# Reading a nanobody interface with a bacterial peptidase A2 domain-containing protein

The target is a bacterial peptidase A2 domain-containing protein: MTTFRQQVEVGPRDGSRYQPVIALVDTASTYAMMPSPMLSMLGIDPYWTGVLEGSDGRSEERSLAEIRLKIGDAERTVVCAFGLPDSQPVLGSHTLQAFGLRVVPGTSALAPEPSFCLNRPP

The starting binder is a nanobody, numbered sequentially along its chain: QGQLVESGGGLVQPGGSLRLSCADAGDTSGILSMAWYRQAPGKERELVARIYPLGLPYYADFVKGRFTISRDNAKSTLYLQMNSLKPEDTAMYYCARQSISDGGETYWGQGTRVTVSA

Modelled complex:
Amino acid sequence: MTTFRQQVEVGPRDGSRYQPVIALVDTASTYAMMPSPMLSMLGIDPYWTGVLEGSDGRSEERSLAEIRLKIGDAERTVVCAFGLPDSQPVLGSHTLQAFGLRVVPGTSALAPEPSFCLNRPP
Amino acid sequence: QGQLVESGGGLVQPGGSLRLSCADAGDTSGILSMAWYRQAPGKERELVARIYPLGLPYYADFVKGRFTISRDNAKSTLYLQMNSLKPEDTAMYYCARQSISDGGETYWGQGTRVTVSA
């Protein structure tokens, strides 16, 4: 498991404005997560709820929305969970897949994923 | 590297007002957010209010319109106007900054004490 910090920009789906964020890249997390006050300030409201499992194996409900996220020159709309007001911003594995990125093994760096599956090959 | 220096705390009666200030003498480029937190004896530090460069301030539910966070960019100073103070507002109040130059880490001031009692 590799974690490191990545500068990104977060905004509403229409890309009308962006808040700079330094997020923890954590491939053990499925979705991105941002502090709920920051999302609310950007005009991003909860859209649905999901049941998510914490590191202790317990499930909890979390509000979710779609956000526009910039990493470098690329931008994508990704799923994001609403975190506690002072929580650490996080990019998850789904976030990286949406950008076609992977963590370079043994480093604190992102690189293009050389291949993604069209389906799960047996 | 700069310091965050809070001031404006003190002893005040219930219903009174105080204005806290936080002078930021450091490099203020790349500010991600600024906030006031508080910590009462025996309790965990809790967010009071936060302000982002792009948007409206955020307030914790317990504020209920009594406090106003603001920032004077020309003076690099963060403020918390506290009105209708209650005994449960008694705490150490901390200024906090997150910036790109600090790698997104929270940088804390030393705090200023607010005591609300008859």

All structures and binding effects here are computed predictions, so experiments might show something different.

## CDR2 and CDR3 near the target's Gln19, Met41 and Gln7

Step 1 takes the starting binder as the reference and makes Pro53→Arg, Leu54→Arg and Ile100→Asn. Pro53 grazes the target's Gln19, Leu54 rests against it, and Ile100 meets target Gln7. In this variant, the binder's predicted hold on the target is far weaker. No reliable binding pose emerges, perhaps because polar groups replace two hydrophobic contacts.

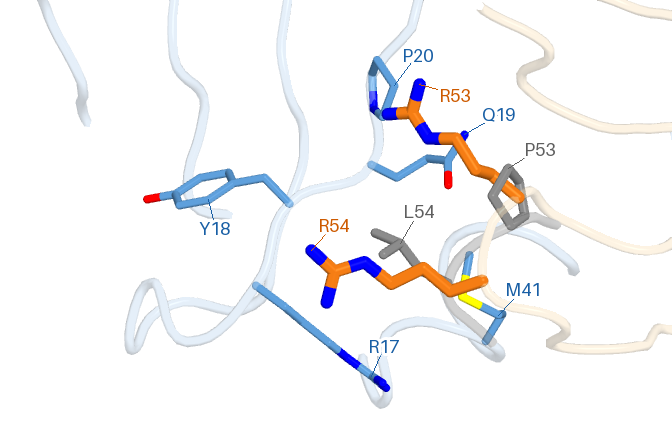
Pro53→Arg and Leu54→Arg overlaid on the reference pose, with old side chains gray, new ones orange, and target residues, including Gln19 and Met41, blue. These views use one predicted model apiece and draw its polar contacts as dashes; the text follows the consensus of the predictions, so the two can differ.

Step 2 combines Leu54→Asn, Ser99→Val and Gly103→Glu. Leu54 lies against target Gln19, Ser99 skims target Ile22, and Gly103 skims target Arg5 and Ile22. Where these edits are made, computed affinity drops sharply. The binder's placement becomes uncertain; asparagine may be too polar to stand in for leucine, though either CDR3 edit could contribute.

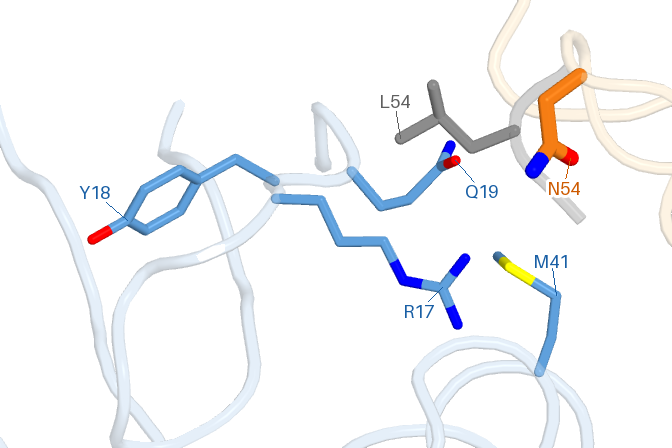
Leu54→Asn overlaid on the reference pose, near target Tyr18, Gln19 and Met41.

Step 3 makes Gly55→Tyr and Leu56→Tyr, replacing residues that only brush target Met41. Under this variant, interaction with the target is predicted to be strongly disfavoured. No dependable contacts can be assigned. Two aromatic rings may crowd the target's helix, or the loop may need glycine's flexibility.

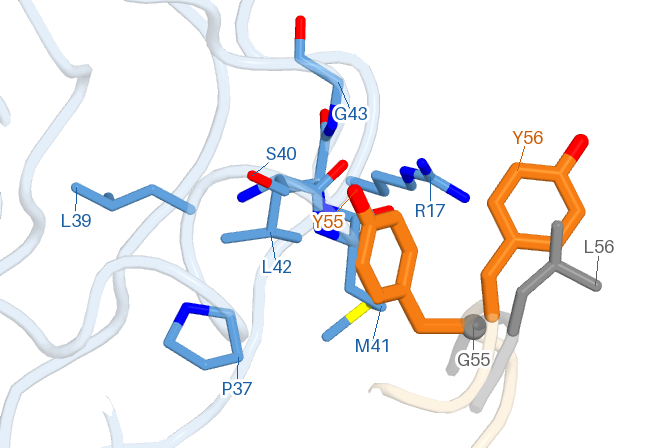
Gly55→Tyr and Leu56→Tyr overlaid on the reference pose, near target Pro37 and Met41.

Step 4 makes Leu32→Ile, Pro53→Ser and Pro57→Ala. Leu32, in CDR1, contacts the target's Pro20 and Ile22 and forms a backbone hydrogen bond to its Gln19. Pro53 grazes that glutamine, and Pro57 has no lasting partner. When you put these edits into the binder, predicted affinity rises, and this variant becomes the reference. Ile32 keeps leucine's contacts, Ala57 stays unengaged, and Ser53 gains a hydrogen bond to Gln19. That bond plausibly helps, but its contribution is not isolated.

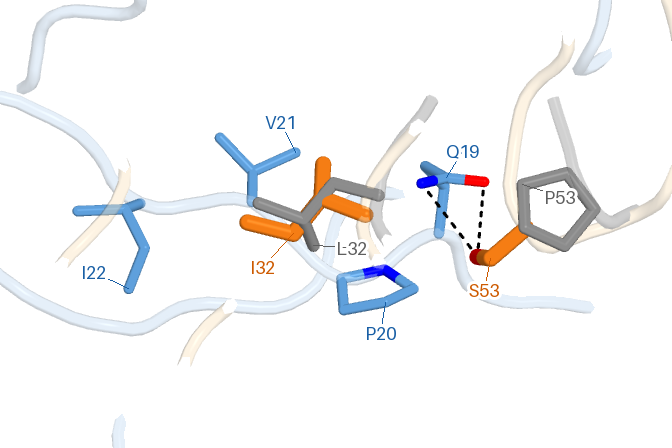
Leu32→Ile and Pro53→Ser beside target Gln19, Pro20 and Ile22.

## The target's Gln19–Ile22 strand and Pro37 surface

Step 5 pairs Leu54→Arg with Ser99→Thr. Leu54 now sits against target Tyr18 and Gln19, with a backbone hydrogen bond to the latter; Ser99 has no persistent contact. In this variant, the binder's modelled hold is much weaker. It finds no clear pose, possibly because a charged side chain is a poor substitute for leucine near target Arg17.

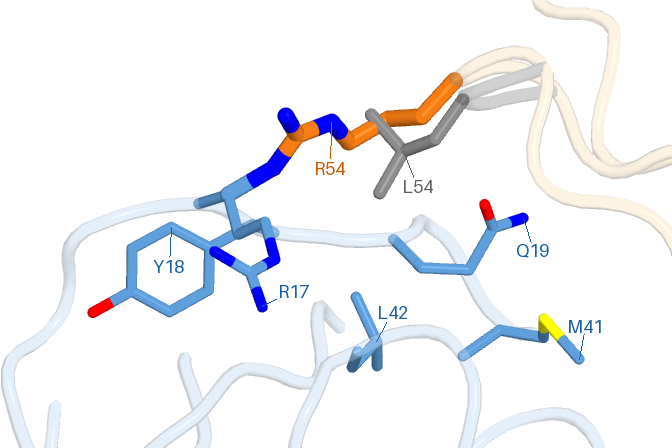
Leu54→Arg beside target Arg17, Tyr18 and Gln19.

Step 6 makes Ile32→Trp, Tyr58→Trp and Glu105→Asp. Ile32 covers target Pro20 and Ile22, Tyr58 spans target Pro37 and Pro85, and Glu105 forms a salt bridge with target Arg5. Where these edits are made, expected affinity falls steeply. The complex is poorly defined. The tryptophans may be too bulky, and aspartate, though still negative, has a shorter reach.

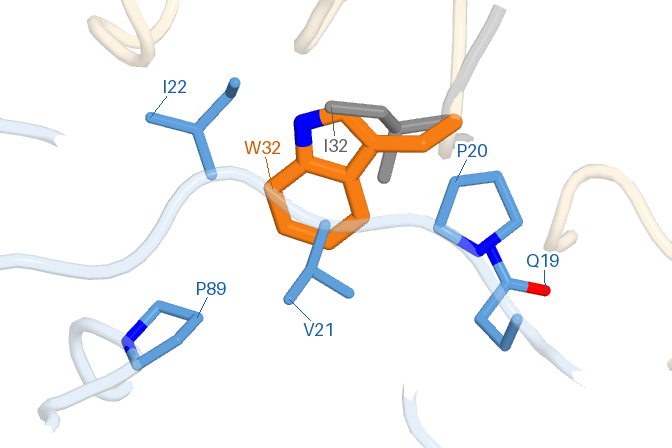
Ile32→Trp beside target Pro20 and Ile22.

Step 7 makes Ile32→Thr at the contact with target Pro20 and Ile22, and Tyr58→Leu at target Pro37 and Pro85. Under this variant, modelled interaction is heavily disfavoured. No convincing pose remains. Threonine offers less hydrophobic surface than isoleucine, and leucine lacks the aromatic face that often suits proline; either could matter.

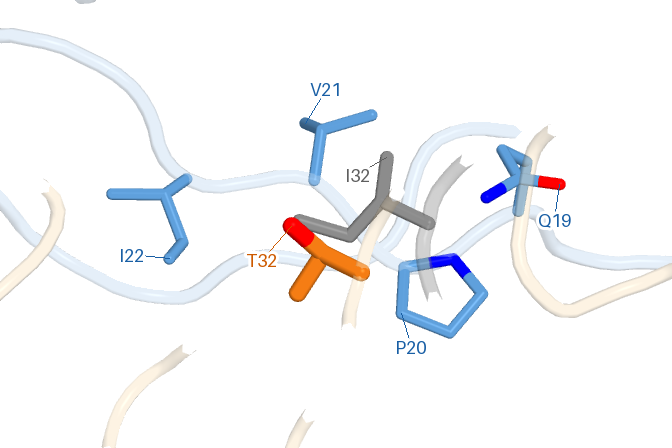
Ile32→Thr beside target Gln19, Pro20 and Ile22.

Step 8 combines Tyr58→Arg and Ile100→Ala. Tyr58 leans on the same two target prolines, and Ile100 on target Gln7. When you put these edits into the binder, predicted affinity falls a long way. The arrangement is unresolved, plausibly because both sites give up nonpolar packing.

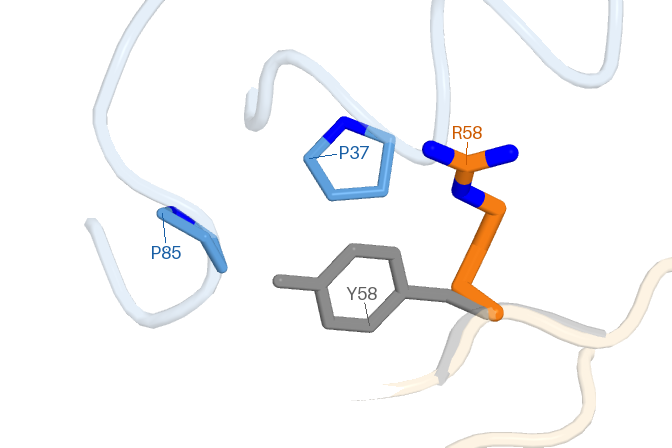
Tyr58→Arg overlaid on the reference pose, near target Pro37 and Pro85.

## The target's Met41 helix and the flanking salt bridges

Step 9 makes Tyr52→Ile and Ile100→Asp. Tyr52 contacts target Gln19, Met38 and Met41, while Ile100 meets target Gln7. In this variant, the binder's computed hold is far weaker. No trustworthy pose results. Isoleucine may not cover tyrosine's footprint, and aspartate may be costly to shield from water.

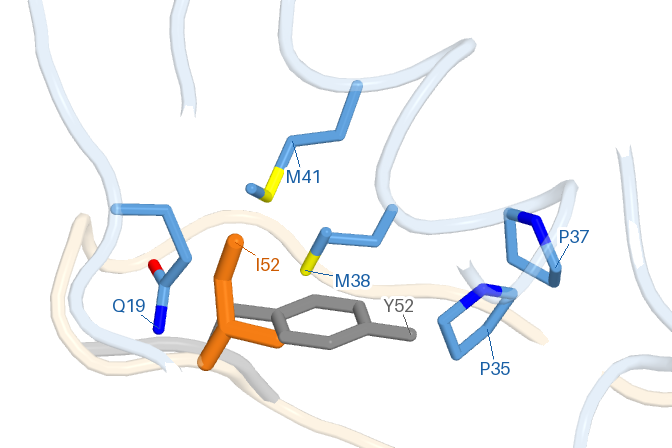
Tyr52→Ile overlaid on the reference pose, near target Gln19, Met38 and Met41.

Step 10 makes Ser53→Gly and Leu56→Gly. Ser53 hydrogen-bonds to target Gln19, and Leu56 now rests on target Met41. Where these edits are made, predicted affinity climbs, giving a new reference. Both glycines only skim those partners, while the binder's Ile100 gains contact with target Pro20. The local contacts do not explain the gain; a more flexible loop may let the binder settle better.

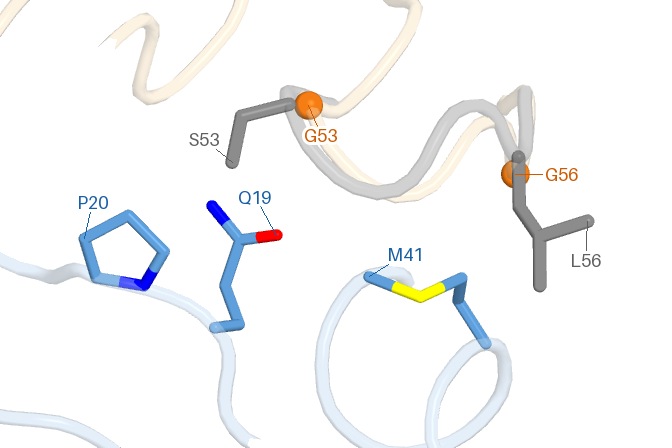
Ser53→Gly and Leu56→Gly beside target Gln19 and Met41.

Step 11 makes Ile32→Trp, Arg50→His and Tyr52→Met. Ile32 lies on target Pro20 and Ile22, Arg50 forms a salt bridge with target Asp86, and Tyr52 touches target Gln19, Pro37, Met38 and Met41. Under this variant, interaction is expected to be greatly disfavoured. The binder cannot be placed reliably. A shorter, mostly neutral histidine probably gives up the salt bridge, although all three edits are suspects.

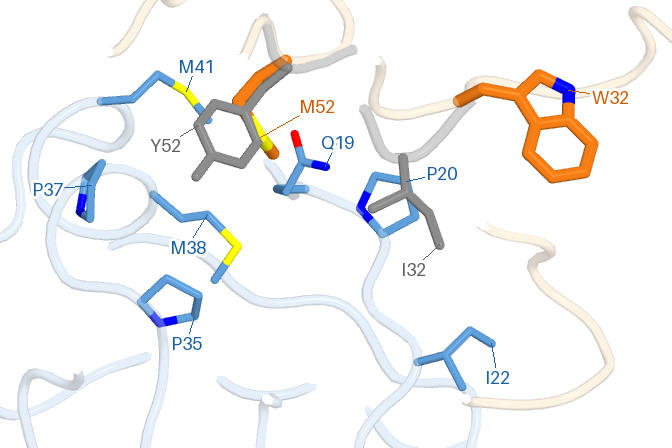
Tyr52→Met and Ile32→Trp overlaid on the reference pose, near target Pro20, Ile22 and Met38.

Step 12 pairs Leu54→Arg with Glu105→Pro. Leu54 contacts target Gln19 and Met41, and Glu105 pairs with target Arg5. When you put these edits into the binder, modelled affinity plunges. As with each earlier Arg54 variant, no firm pose appears, but removing the charge at 105 could also be responsible.

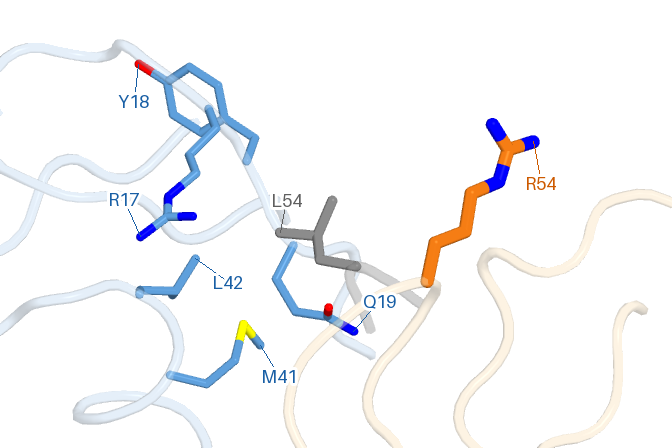
Leu54→Arg overlaid on the reference pose, near target Arg17, Gln19 and Met41.

Step 13 makes Ile31→Leu and Tyr58→Phe. Ile31 brushes target Pro20, and Tyr58 spans target Pro37 and Pro85. In this variant, the binder's predicted hold is much weaker. There is no clear pose to explain so large an effect from such conservative edits. The tyrosine hydroxyl may matter, or isoleucine's branching may help shape CDR1.

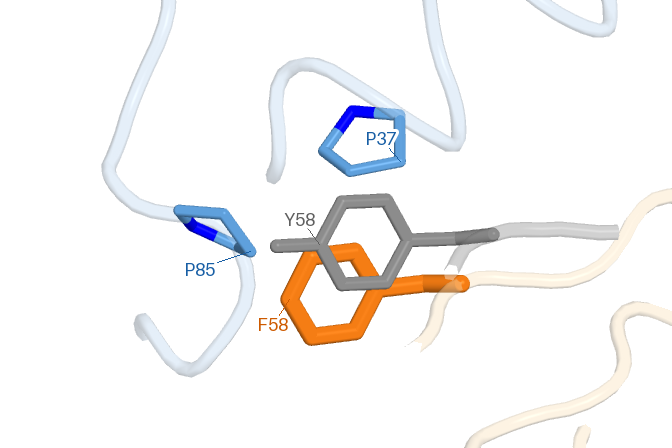
Tyr58→Phe beside target Pro37 and Pro85.

Step 14 makes Gly103→Leu and Glu105→Pro. Both old residues engage target Arg5, Gly103 through a backbone hydrogen bond and Glu105 through its salt bridge. Where these edits are made, computed affinity drops sharply. The new contacts are uncertain, but proline cannot form a salt bridge, and both edits may restrict CDR3's backbone.

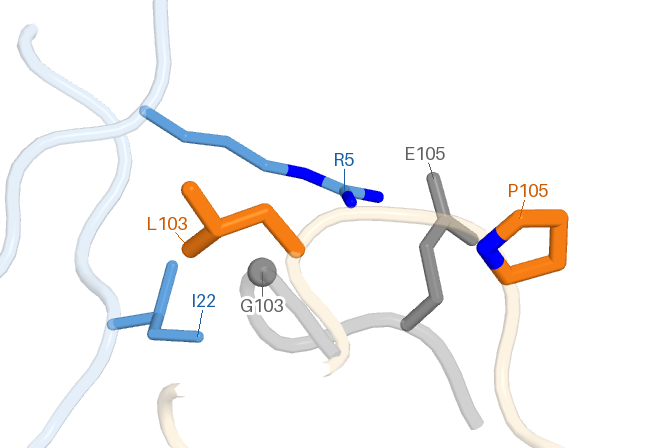
Gly103→Leu and Glu105→Pro beside target Arg5 and Ile22.

## The binder's loops around target Gln19

Step 15 makes Gly53→Ser and Ala57→Thr. Gly53 grazes target Gln19, and Ala57 has no regular partner. Under this variant, interaction is predicted to be favoured, and it becomes the reference. Ser53's hydrogen bond to Gln19 returns, as does the backbone bond from the binder's Leu54. Thr57 stays unengaged, and Ile100 loses target Pro20. Serine's apparent benefit suggests that step 10 gained through Gly56, though neither edit is tested alone.

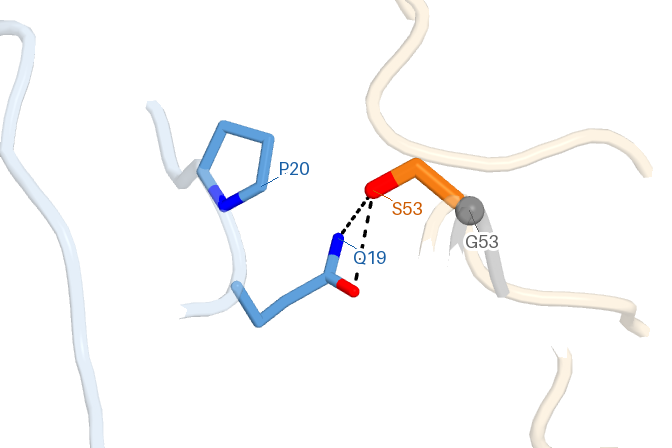
Gly53→Ser beside target Gln19 and Pro20.

Step 16 combines Ile31→His and Tyr52→Arg. Ile31 lightly touches target Pro20, while Tyr52 lies across target Gln19, Pro37, Met38 and Met41. When you put these edits into the binder, expected affinity falls steeply. No settled pose emerges; arginine's charge probably suits this largely nonpolar patch poorly, though His31 may share the blame.

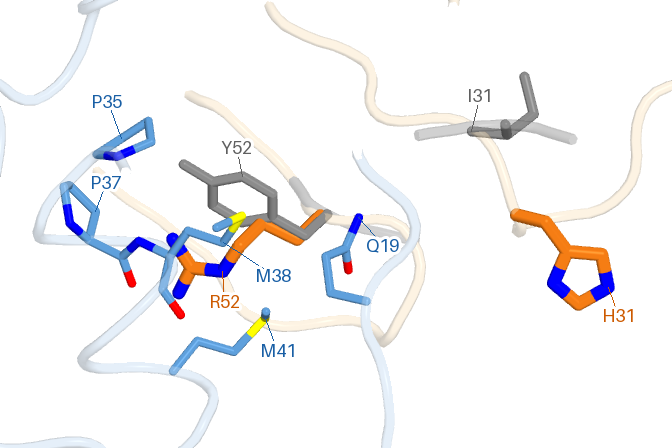
Tyr52→Arg and Ile31→His overlaid on the reference pose, near target Gln19, Met38 and Met41.

Step 17 makes Tyr52→Leu and Ile100→Leu. Tyr52 covers that same patch, and Ile100 now contacts target Gln7 and Ile22. In this variant, the binder's modelled hold is far weaker. Its placement is doubtful even though both new residues are hydrophobic, which suggests that shape matters at one or both sites.

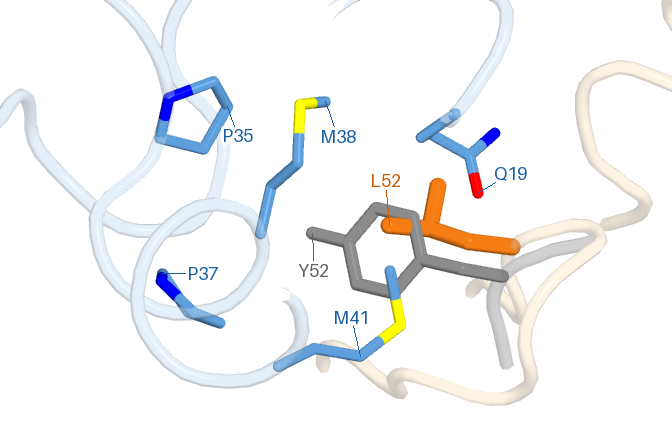
Tyr52→Leu beside target Pro37, Met38 and Met41.

Step 18 makes Tyr52→Phe and Leu54→Phe. Both old residues touch target Gln19 and Met41; Tyr52 also reaches target Pro37 and Met38, and Leu54 target Tyr18. Where these edits are made, predicted affinity drops a long way. Phe52 loses Met41, while Phe54 trades Tyr18 for target Arg17 and Leu42. The binder's Ser53 gains a backbone hydrogen bond to Gln19, but its framework Tyr37 leaves target Asp86. The missing hydroxyl or the added bulk may shift the whole binder.

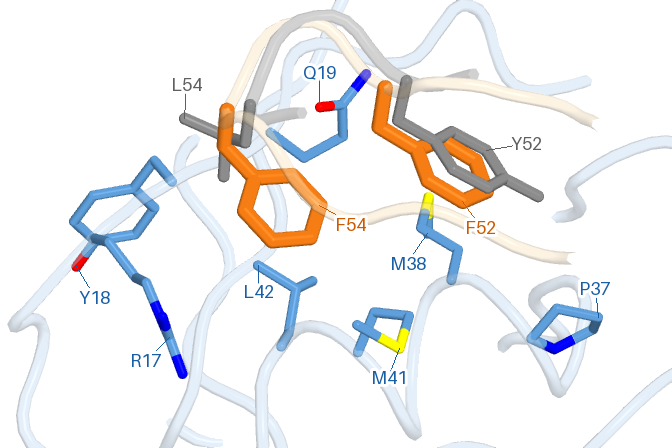
Leu54→Phe and Tyr52→Phe beside target Arg17, Gln19, Met41 and Leu42.

## The whole interface

The best design comes from step 15 and carries Leu32→Ile, Pro53→Ser, Leu56→Gly and Pro57→Thr relative to the start. It ranks far above the starting binder, with a confidently predicted interface.

Its sequence is: QGQLVESGGGLVQPGGSLRLSCADAGDTSGIISMAWYRQAPGKERELVARIYSLGGTYYADFVKGRFTISRDNAKSTLYLQMNSLKPEDTAMYYCARQSISDGGETYWGQGTRVTVSA

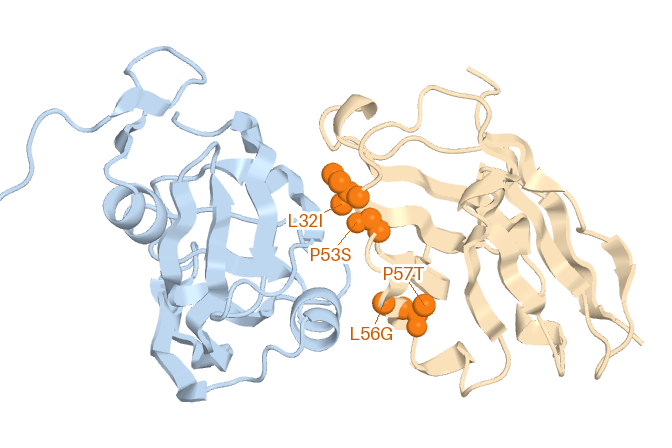
The final complex, with the target pale blue, the binder pale orange, and side chains that differ from the start as orange spheres.

The predictions favour a binder that surrounds target Gln19 with hydrogen bonds, from Ser53 and the backbone bonds at 32 and 54. Around these they favour closely fitted packing: Ile32 on target Pro20, Val21 and Ile22; Leu54 on target Tyr18 and Met41; and Ile100 on target Gln7 and Ile22. Tyrosine is preferred at 52, against the target's Pro37, Met38 and Met41, and at 58, against its Pro37 and Pro85. The binder's Glu105 and Arg50 supply opposite charges for target Arg5 and Asp86, with framework Tyr37 and Leu47 also meeting that aspartate.

The predictions argue against polar or charged replacements at the packing sites, large rings at binder positions 32 and 54–56, and shortening or removing the acid at 105. Even variants with conservative swaps at Tyr52 or Tyr58 fare poorly. Because every step combines edits, these preferences are inferences from the whole series.